Target, a DUF1795 domain-containing protein from Halobacteriales: MADPPPPAVPEERLDADGWKCIEDNIEERFRLPTLTVTGRTLVYEDADLRERLRPAVGDTTLRFFFATRLSFSPPLAPGMGPMIRSTVVREAKRAFAADLEARGISNVEQTTRQRMRVESGDRATLLGYRGRYDAEGESMRVEGWLAVWLCDGFRIAGGAYPRSVEGVDTDPGEWRGELLDLIRDVG

Starting binder, a 63-residue minibinder: MSPDDREIFELFILVIAALQLLIKNGKITEEEAQEALRGFKEKVDRGEVDIEEFRRLLRRLFQ

Predicted complex (target, then binder):
């Protein structure tokens, strides 16, 4: 049985910047006689940052990035994808917030909604998030992003990073830019 | 996030699968299916559809 195609991600840049793929998950969301809906998700963590900050905050994921390809078999007829876009966004929001909470991030709150053009030229819905993560007596403020766009089915991409870490020199503007660049290159 | 978002997503998937069955059986065209989905979306957006009732009815189609 052939696996559904994964989302395309910038593998060379991820490897060069010390990220590791820690998950490649295939989920058959629906299996109906005339329609199968499958999600395939790649998850990366910033392994170099994890090692560098381990003495300060313990051994935990600090930055992560994921990309999901939501595939429809057979492909949706023209025009159907746009009609369900808002529904996919709402489910992606629910799933992302739940994932942040499962990672131990509390007080998860969507803070922004905007549009972003990805590398393919498609227009994504881009949602900003904030939360908090406590590790070994240290508190970290977390910022996250989630993007959803139509592209042979849907793409869902996002991640999170520390906005502040007590006693550690952080650059949240750089980390935000890096995450958004990764998201833009998902195909 | 409420369970309703997941239920609404599932409902739209069920509707699309049902429309594809009708296309496969020669009962409607692709254009007719797209128009039906558009009308359904408008009714859902206006709150005119009992999501739980309709989802249950469509699930029986694909038992």
């Amino acid at each position: 049985m052939a696996d559904p195609p994964p989302p395309a991600v910038p593998e060379e840049r991820l490897d060069a910047d010390g990220w590791k793929c820690i998950e490649d998950n295939i989920e058959e969301r629906f299996r109906l006689p005339t329609l199968t809906v499958t999600g395939r998700t790649l998850v990366y963590e910033d392994a170099d940052l994890r090692e560098r900050l381990r003495p300060a905050v313990g051994d935990t994921t600090l930055r992560f990035f994921f990309a999901t390809r939501l595939s429809f078999s057979p492909p949706l007829a023209p025009g159907m994808g746009p009609m369900i876009r808002s529904t996919v966004v709402r489910e992606a929001k629910r799933a992302f917030a739940a994932d942040l909470e499962a990672r131990g991030i509390s007080n998860v709150e969507q803070t922004t909604r905007q549009r972003m053009r990805v590398e393919s030229g498609d227009r994504a819905t881009l949602l900003g998030y904030r939360g908090r993560y406590d590790a070994e007596g240290e508190s970290m403020r977390v910022e996250g992003w989630l993007a959803v766009w139509l592209c042979d089915g849907f793409r869902i991409a996002g991640g999170a990073y520390p906005r502040s870490v007590e006693g550690v020199d952080t650059d949240p503007g750089e980390w935000r830019g890096e995450l958004l660049d990764l998201i833009r290159d998902v195909g | 996030m409420s369970p309703d978002d997941r239920e609404i997503f599932e409902l739209f998937i069920l509707v699309i699968a049902a429309l594809q069955l009708l296309i496969k059986n020669g009962k409607i065209t692709e254009e007719e299916a797209q128009e039906a989905l558009r009308g359904f979306k408008e009714k859902v957006d206006r709150g005119e559809v009992d999501i739980e009732e309709f989802r249950r009815l469509l699930r029986r189609l694909f038992q």

The target site combines strand and loop residues, including Phe30, Leu32, Leu35 and Val37, with a helical surface running from Met80 to Arg94. Binder helix 1 spans both regions, helix 2 lies against target Met80 and Met83, and helix 3 reaches target Leu32 and Pro33. All structures and binding outcomes here are computed, not measured. Each design is compared with its parent, the best binder so far.

The first design is p.Ser2Asp + p.Arg6His + p.Glu10Ala. Binder Ser2 grazes target Arg94, Arg6 forms a salt bridge with target Glu91 near the like-charged Arg94, and Glu10 rests on target Phe30. Predicted affinity is essentially unchanged, and the parent stays. Asp2 has no steady contact, His6 hydrogen-bonds to Glu91, and Ala10 still meets Phe30, suggesting that these charges are replaceable.

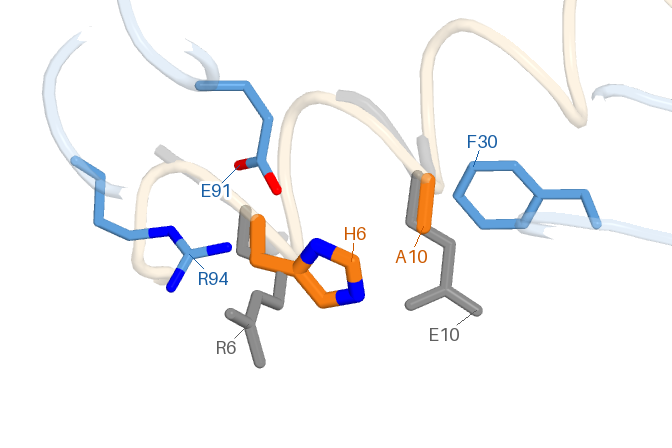
The edits p.Arg6His + p.Glu10Ala near target Phe30, Glu91 and Arg94, with old side chains gray, new ones orange and target residues blue. In every panel, a dashed line is a polar contact in that particular model; the text counts only contacts that most of the models share.

In p.Ser2His + p.Glu30Val + p.Leu37Tyr, binder Ser2 and Glu30 only brush target Arg94 and Ala77, respectively, while Leu37 packs against target Met80 and Met83. The design scores far below the parent. Val30 reaches target Gly79, and Tyr37 hydrogen-bonds to target Thr87 but leaves Met80. Helix 1 also loses hydrophobic contacts, so the larger ring may displace it.

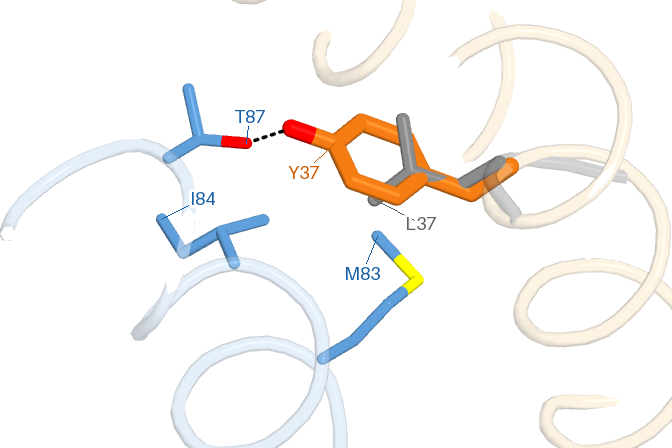
The edit p.Leu37Tyr with target Met83, Ile84 and Thr87, the old binder overlaid on the new pose.

The edit p.Phe9Trp enlarges a helix 1 ring that contacts target Phe30, Thr87 and Glu91. It is expected to reduce affinity. Trp9 reaches target Val37, Leu70, Phe72 and Val88, but binder Ala17 and Leu21 lose their hold on target Thr34. Fitting the indole probably shifts the rest of the helix.

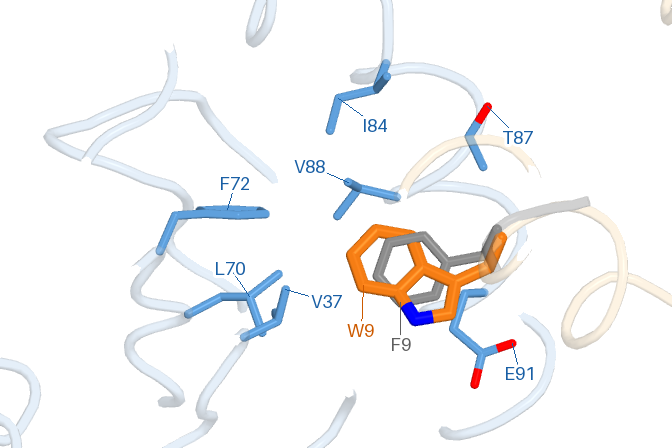
The edit p.Phe9Trp among target Val37, Leu70, Phe72, Ile84, Thr87, Val88 and Glu91.

On helix 2, p.Ala33Leu replaces a methyl group that just reaches target Met80. The result is a large predicted loss. No reliable pose emerges, so the cause is uncertain, although there may be no room for leucine.

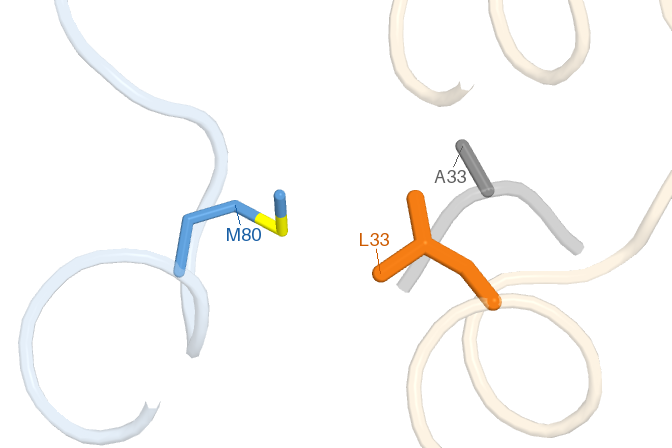
The edit p.Ala33Leu beside target Met80.

The edit p.Ile13Tyr changes a helix 1 residue seated on target Phe30 and Val37. It is computed to be strongly unfavorable. Tyr13 adds target Phe72, but binder Phe9 leaves Phe30 and the backbone hydrogen bond from binder Ala17 to target Thr34 disappears. A rigid, hydroxyl-bearing ring seems to fit this nonpolar pocket poorly.

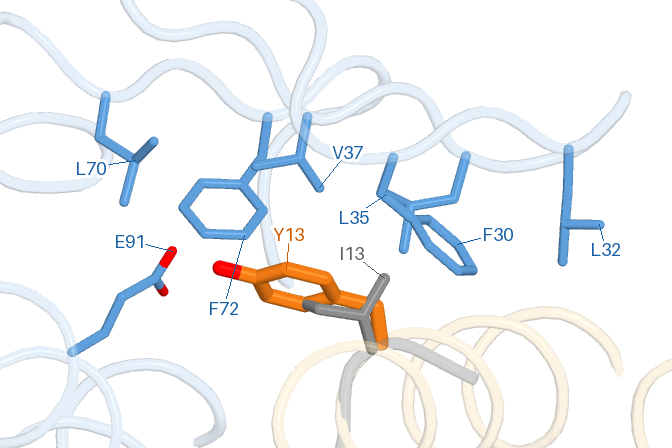
The edit p.Ile13Tyr among target Phe30, Leu32, Leu35, Val37, Leu70, Phe72 and Glu91.

The design p.Met1Arg + p.Phe12Trp + p.Glu30Leu alters binder residues that respectively touch target Arg94, Ile84 and, faintly, Ala77. It is expected to hurt considerably. Arg1 has no steady partner, Leu30 meets target Pro78, and Trp12 spreads onto target Met83 and Thr87. The backbone bond to target Thr34 is again lost, perhaps through added bulk, though no edit is tested alone.

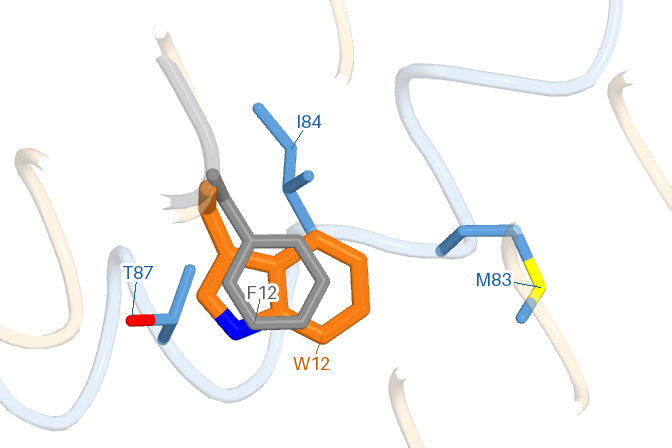
The edit p.Phe12Trp with target Met83, Ile84 and Thr87.

With p.Phe9Asn, a small amide replaces the ring lying against target Phe30, Thr87 and Glu91. Predicted affinity falls sharply, and the binder cannot be placed with confidence. Asparagine presumably buries too little nonpolar surface to anchor helix 1.

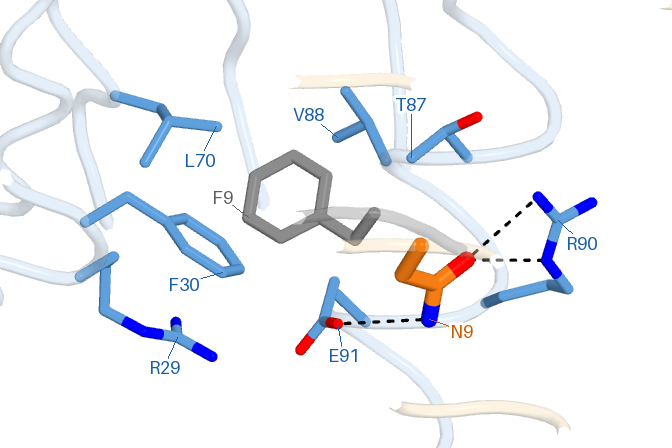
The edit p.Phe9Asn near target Arg29, Phe30, Leu70, Thr87, Val88, Arg90 and Glu91.

In p.Arg38Gln + p.Lys41Leu + p.Phe62Tyr, the two basic residues lie against target Met83, and binder Phe62 covers target Leu32 and Pro33. This design scores below the parent. Leu41 retains Met83, Gln38 scarcely reaches it, and Tyr62 keeps only Pro33. Reduced cover of either Met83 or Leu32 could be responsible.

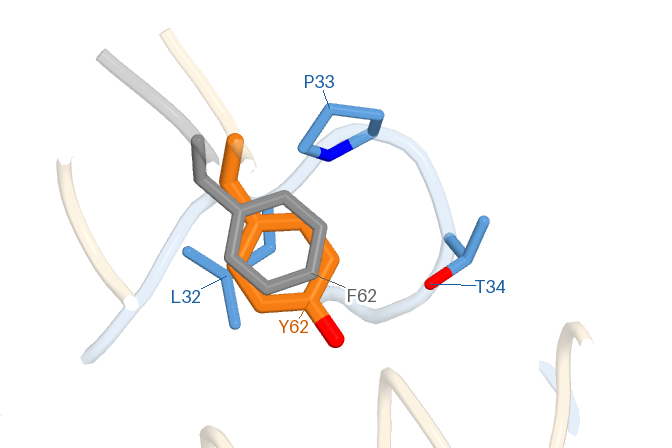
The edit p.Phe62Tyr with target Leu32, Pro33 and Thr34.

The edit p.Leu37Lys puts a charge where the binder contacts target Met80 and Met83. It is expected to reduce affinity greatly, and the modelled pose is unreliable. Burying an amine against methionines is probably costly. Together with the tyrosine design, this suggests a need for a compact nonpolar residue.

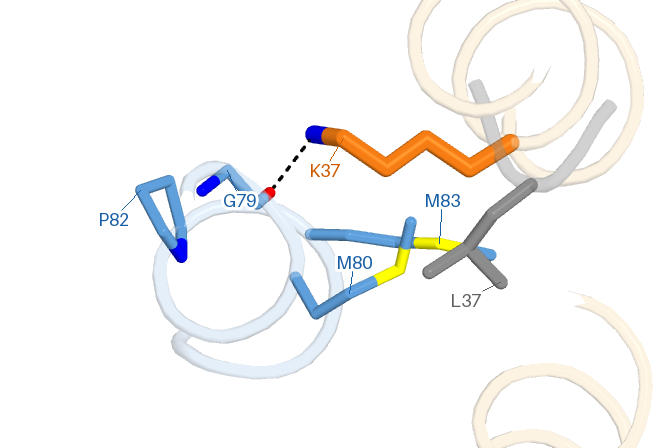
The edit p.Leu37Lys near target Gly79, Met80, Pro82 and Met83.

The next design is p.Ser2Ala + p.Asp5Gln + p.Leu21Met. Binder Ser2 skims target Arg94, Asp5 pairs with target Arg90, and Leu21 rests on target Thr34. It scores about level with the parent, which is retained. Gln5 hydrogen-bonds to Arg90 and Met21 keeps Thr34, so a neutral partner appears able to replace the salt bridge.

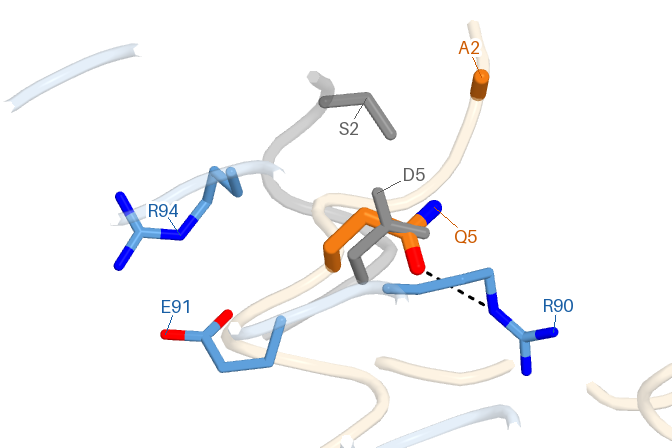
The edits p.Asp5Gln + p.Ser2Ala near target Arg90, Glu91 and Arg94.

On helix 2, p.Gln34Leu removes a hydrogen bond to the backbone of target Pro78. It is expected to enhance affinity, and the design becomes the parent. Leu34 packs against target Gly79 and Met80. Covering this nonpolar patch is probably worth more than a hydrogen bond for which water competes.

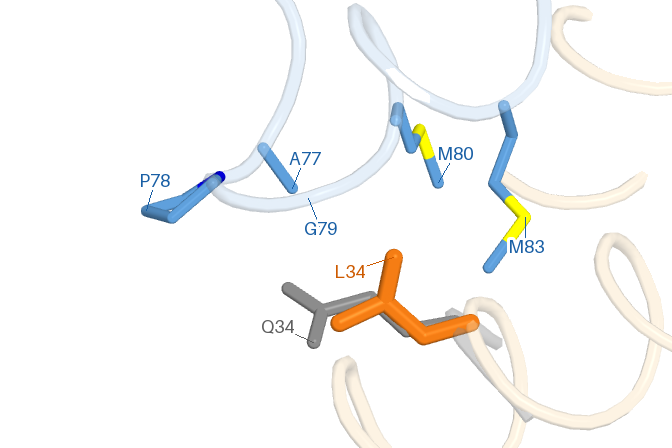
The edit p.Gln34Leu with target Ala77, Pro78, Gly79, Met80 and Met83.

The design p.Phe9Ser + p.Leu14Tyr + p.Arg38Gln follows. Binder Phe9 now touches target Phe30, Thr87, Val88 and Glu91, while Leu14 meets target Leu32 and Arg38 meets target Met83. The combination is computed to be highly unfavorable. Ser9 contacts only Glu91, Tyr14 adds Phe30, and Gln38 stays on Met83. Loss of the ring is the likeliest cause, given the asparagine result.

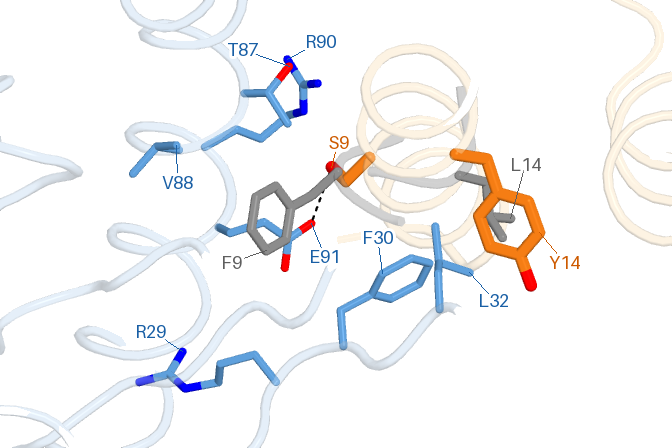
The edits p.Phe9Ser + p.Leu14Tyr near target Arg29, Phe30, Leu32, Thr87, Val88, Arg90 and Glu91.

In p.Ala17Val + p.Leu34Lys + p.Arg38Phe, binder Ala17 sits on target Leu32 and Leu35 and bonds through its backbone to target Thr34. Binder Leu34 covers target Gly79 and Met80, and Arg38 touches target Met83. The outcome is a predicted loss. Val17 gives up Leu32 and Thr34, Lys34 trades Met80 for Met83, and Phe38 keeps Met83. Crowding at 17 and charge at 34 are both plausible causes.

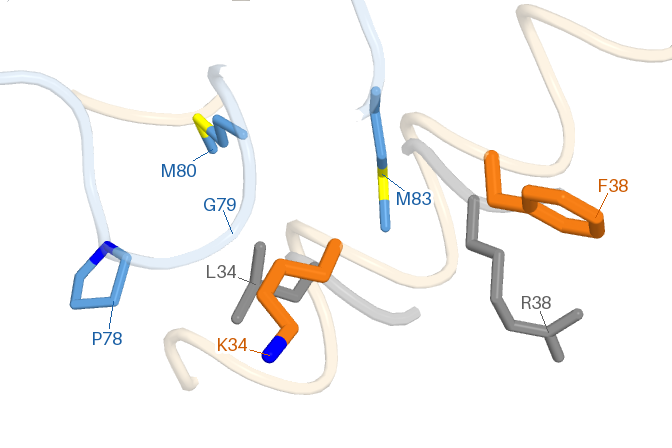
The edits p.Leu34Lys + p.Arg38Phe with target Pro78, Gly79, Met80 and Met83.

The design p.Ile13Met + p.Lys41Ile + p.Ile51Tyr changes the residue on target Phe30 and Val37, another on target Met83, and a helix 3 residue with no steady target contact. It scores above the parent and replaces it. Met13 additionally reaches target Leu35 and Phe72, Ile41 keeps Met83, and Tyr51 stays off the interface. Flexible methionine may fill the pocket where tyrosine could not, but its contribution is not isolated.

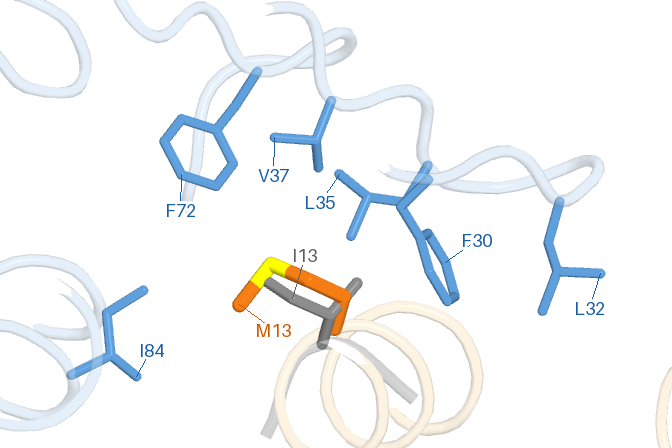
The edit p.Ile13Met among target Phe30, Leu32, Leu35, Val37, Phe72 and Ile84.

In p.Leu14Ile + p.Arg55Lys + p.Arg59Leu, binder Leu14 currently rests on target Phe30, Arg55 has no steady target partner, and Arg59 grazes target Phe30 and Leu32. The set is expected to help and is carried forward. Ile14 contacts both Phe30 and Leu32, Leu59 settles on Leu32, and Lys55 remains clear of the target. Better nonpolar cover of Leu32 probably underlies the joint gain.

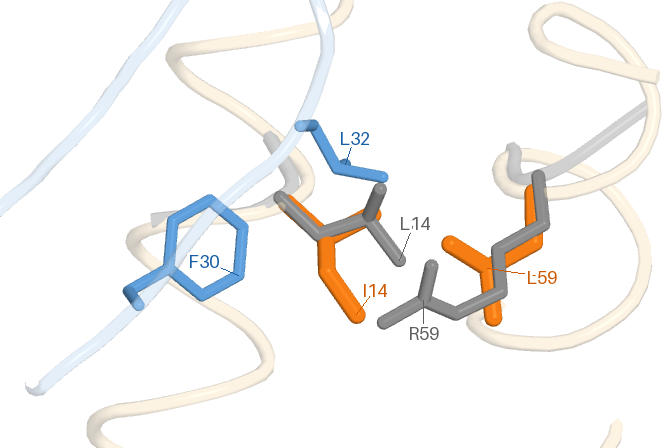
The edits p.Leu14Ile + p.Arg59Leu with target Phe30 and Leu32.

The design p.Phe9Gln + p.Phe12Asn + p.Ile14Asn substitutes amides along helix 1. Binder Phe9 contacts target Thr87 and Glu91, Phe12 contacts target Ile84 and Thr87, and Ile14 contacts target Phe30 and Leu32. A large loss is predicted, with no dependable pose. Removing so much hydrophobic surface probably undermines the central interface.

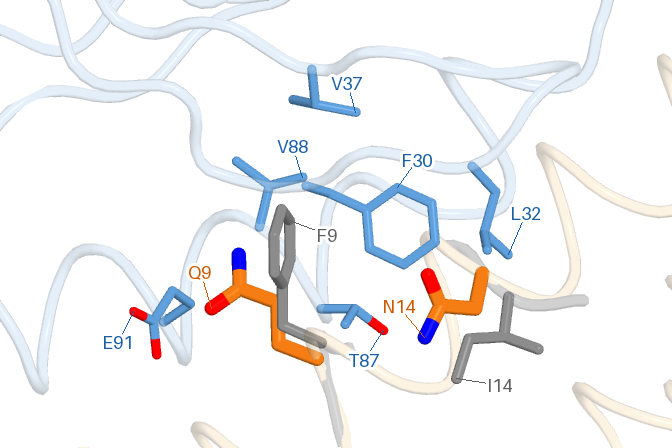
The edits p.Phe9Gln + p.Ile14Asn, overlaid on the earlier pose, with target Phe30, Leu32, Val37, Thr87, Val88 and Glu91.

In p.Glu10Asp + p.Phe12Leu + p.Ile41Ser, binder Glu10 brushes target Phe30, Phe12 lies on target Ile84 and Thr87, and Ile41 lies on target Met83. The design is computed to be unfavorable. Asp10 stays marginal, Leu12 keeps both partners, and Ser41 hydrogen-bonds to the Met83 backbone. The smaller side chains may bury less surface, which a new salt bridge between binder Asp45 and target Arg90 apparently cannot offset.

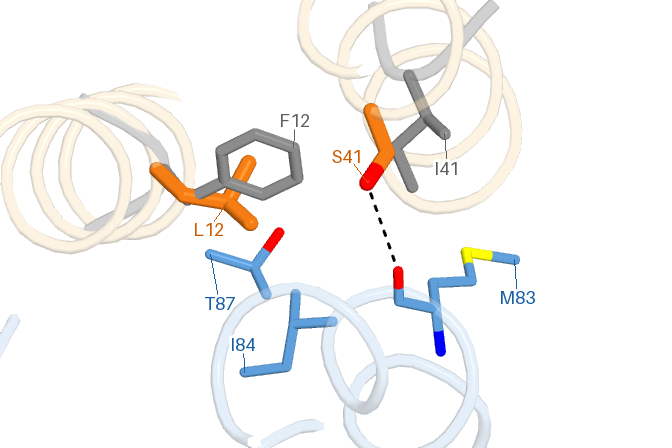
The edits p.Phe12Leu + p.Ile41Ser with target Met83, Ile84 and Thr87.

The best design overall carries p.Ile13Met + p.Leu14Ile + p.Gln34Leu + p.Lys41Ile + p.Ile51Tyr + p.Arg55Lys + p.Arg59Leu. It has a confidently modelled interface and scores far above the start.

Final binder: MSPDDREIFELFMIVIAALQLLIKNGKITEEEALEALRGFIEKVDRGEVDYEEFKRLLLRLFQ

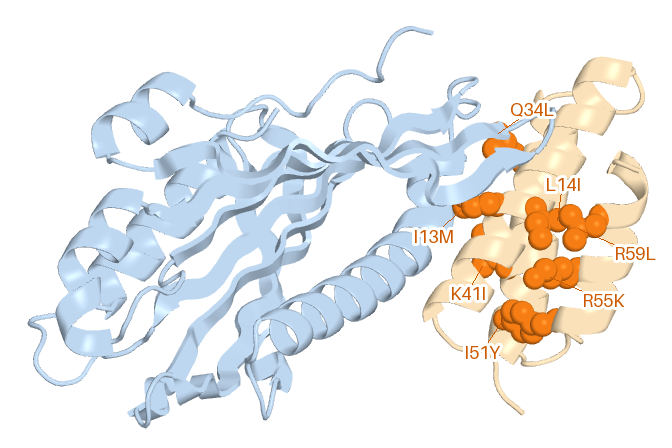
The final complex, with the target pale blue, the binder pale orange and side chains that differ from the start as orange spheres.

For this target, the predictions favor a closely fitted hydrophobic face on helix 1. Binder positions 9 and 12 do best as phenylalanine against target Ile84, Thr87 and Glu91. Flexible Met13 suits target Phe30, Leu35 and Val37, while small Ala17 accompanies the backbone bond to target Thr34. Binder Ile14, Leu59 and Phe62 cover target Leu32. On helix 2, aliphatic residues at 34, 37 and 41 suit the target surface around Met80 and Met83, although Leu34 is the only gain traced to a single edit.

The predictions disfavor tryptophan or small polar residues at binder position 9, tyrosine at 13, leucine at 33 and lysine at 37. Charges at binder positions 5, 6 and 10 appear replaceable. Additional contacts or hydrogen bonds are not expected to help when they come at the cost of existing hydrophobic packing.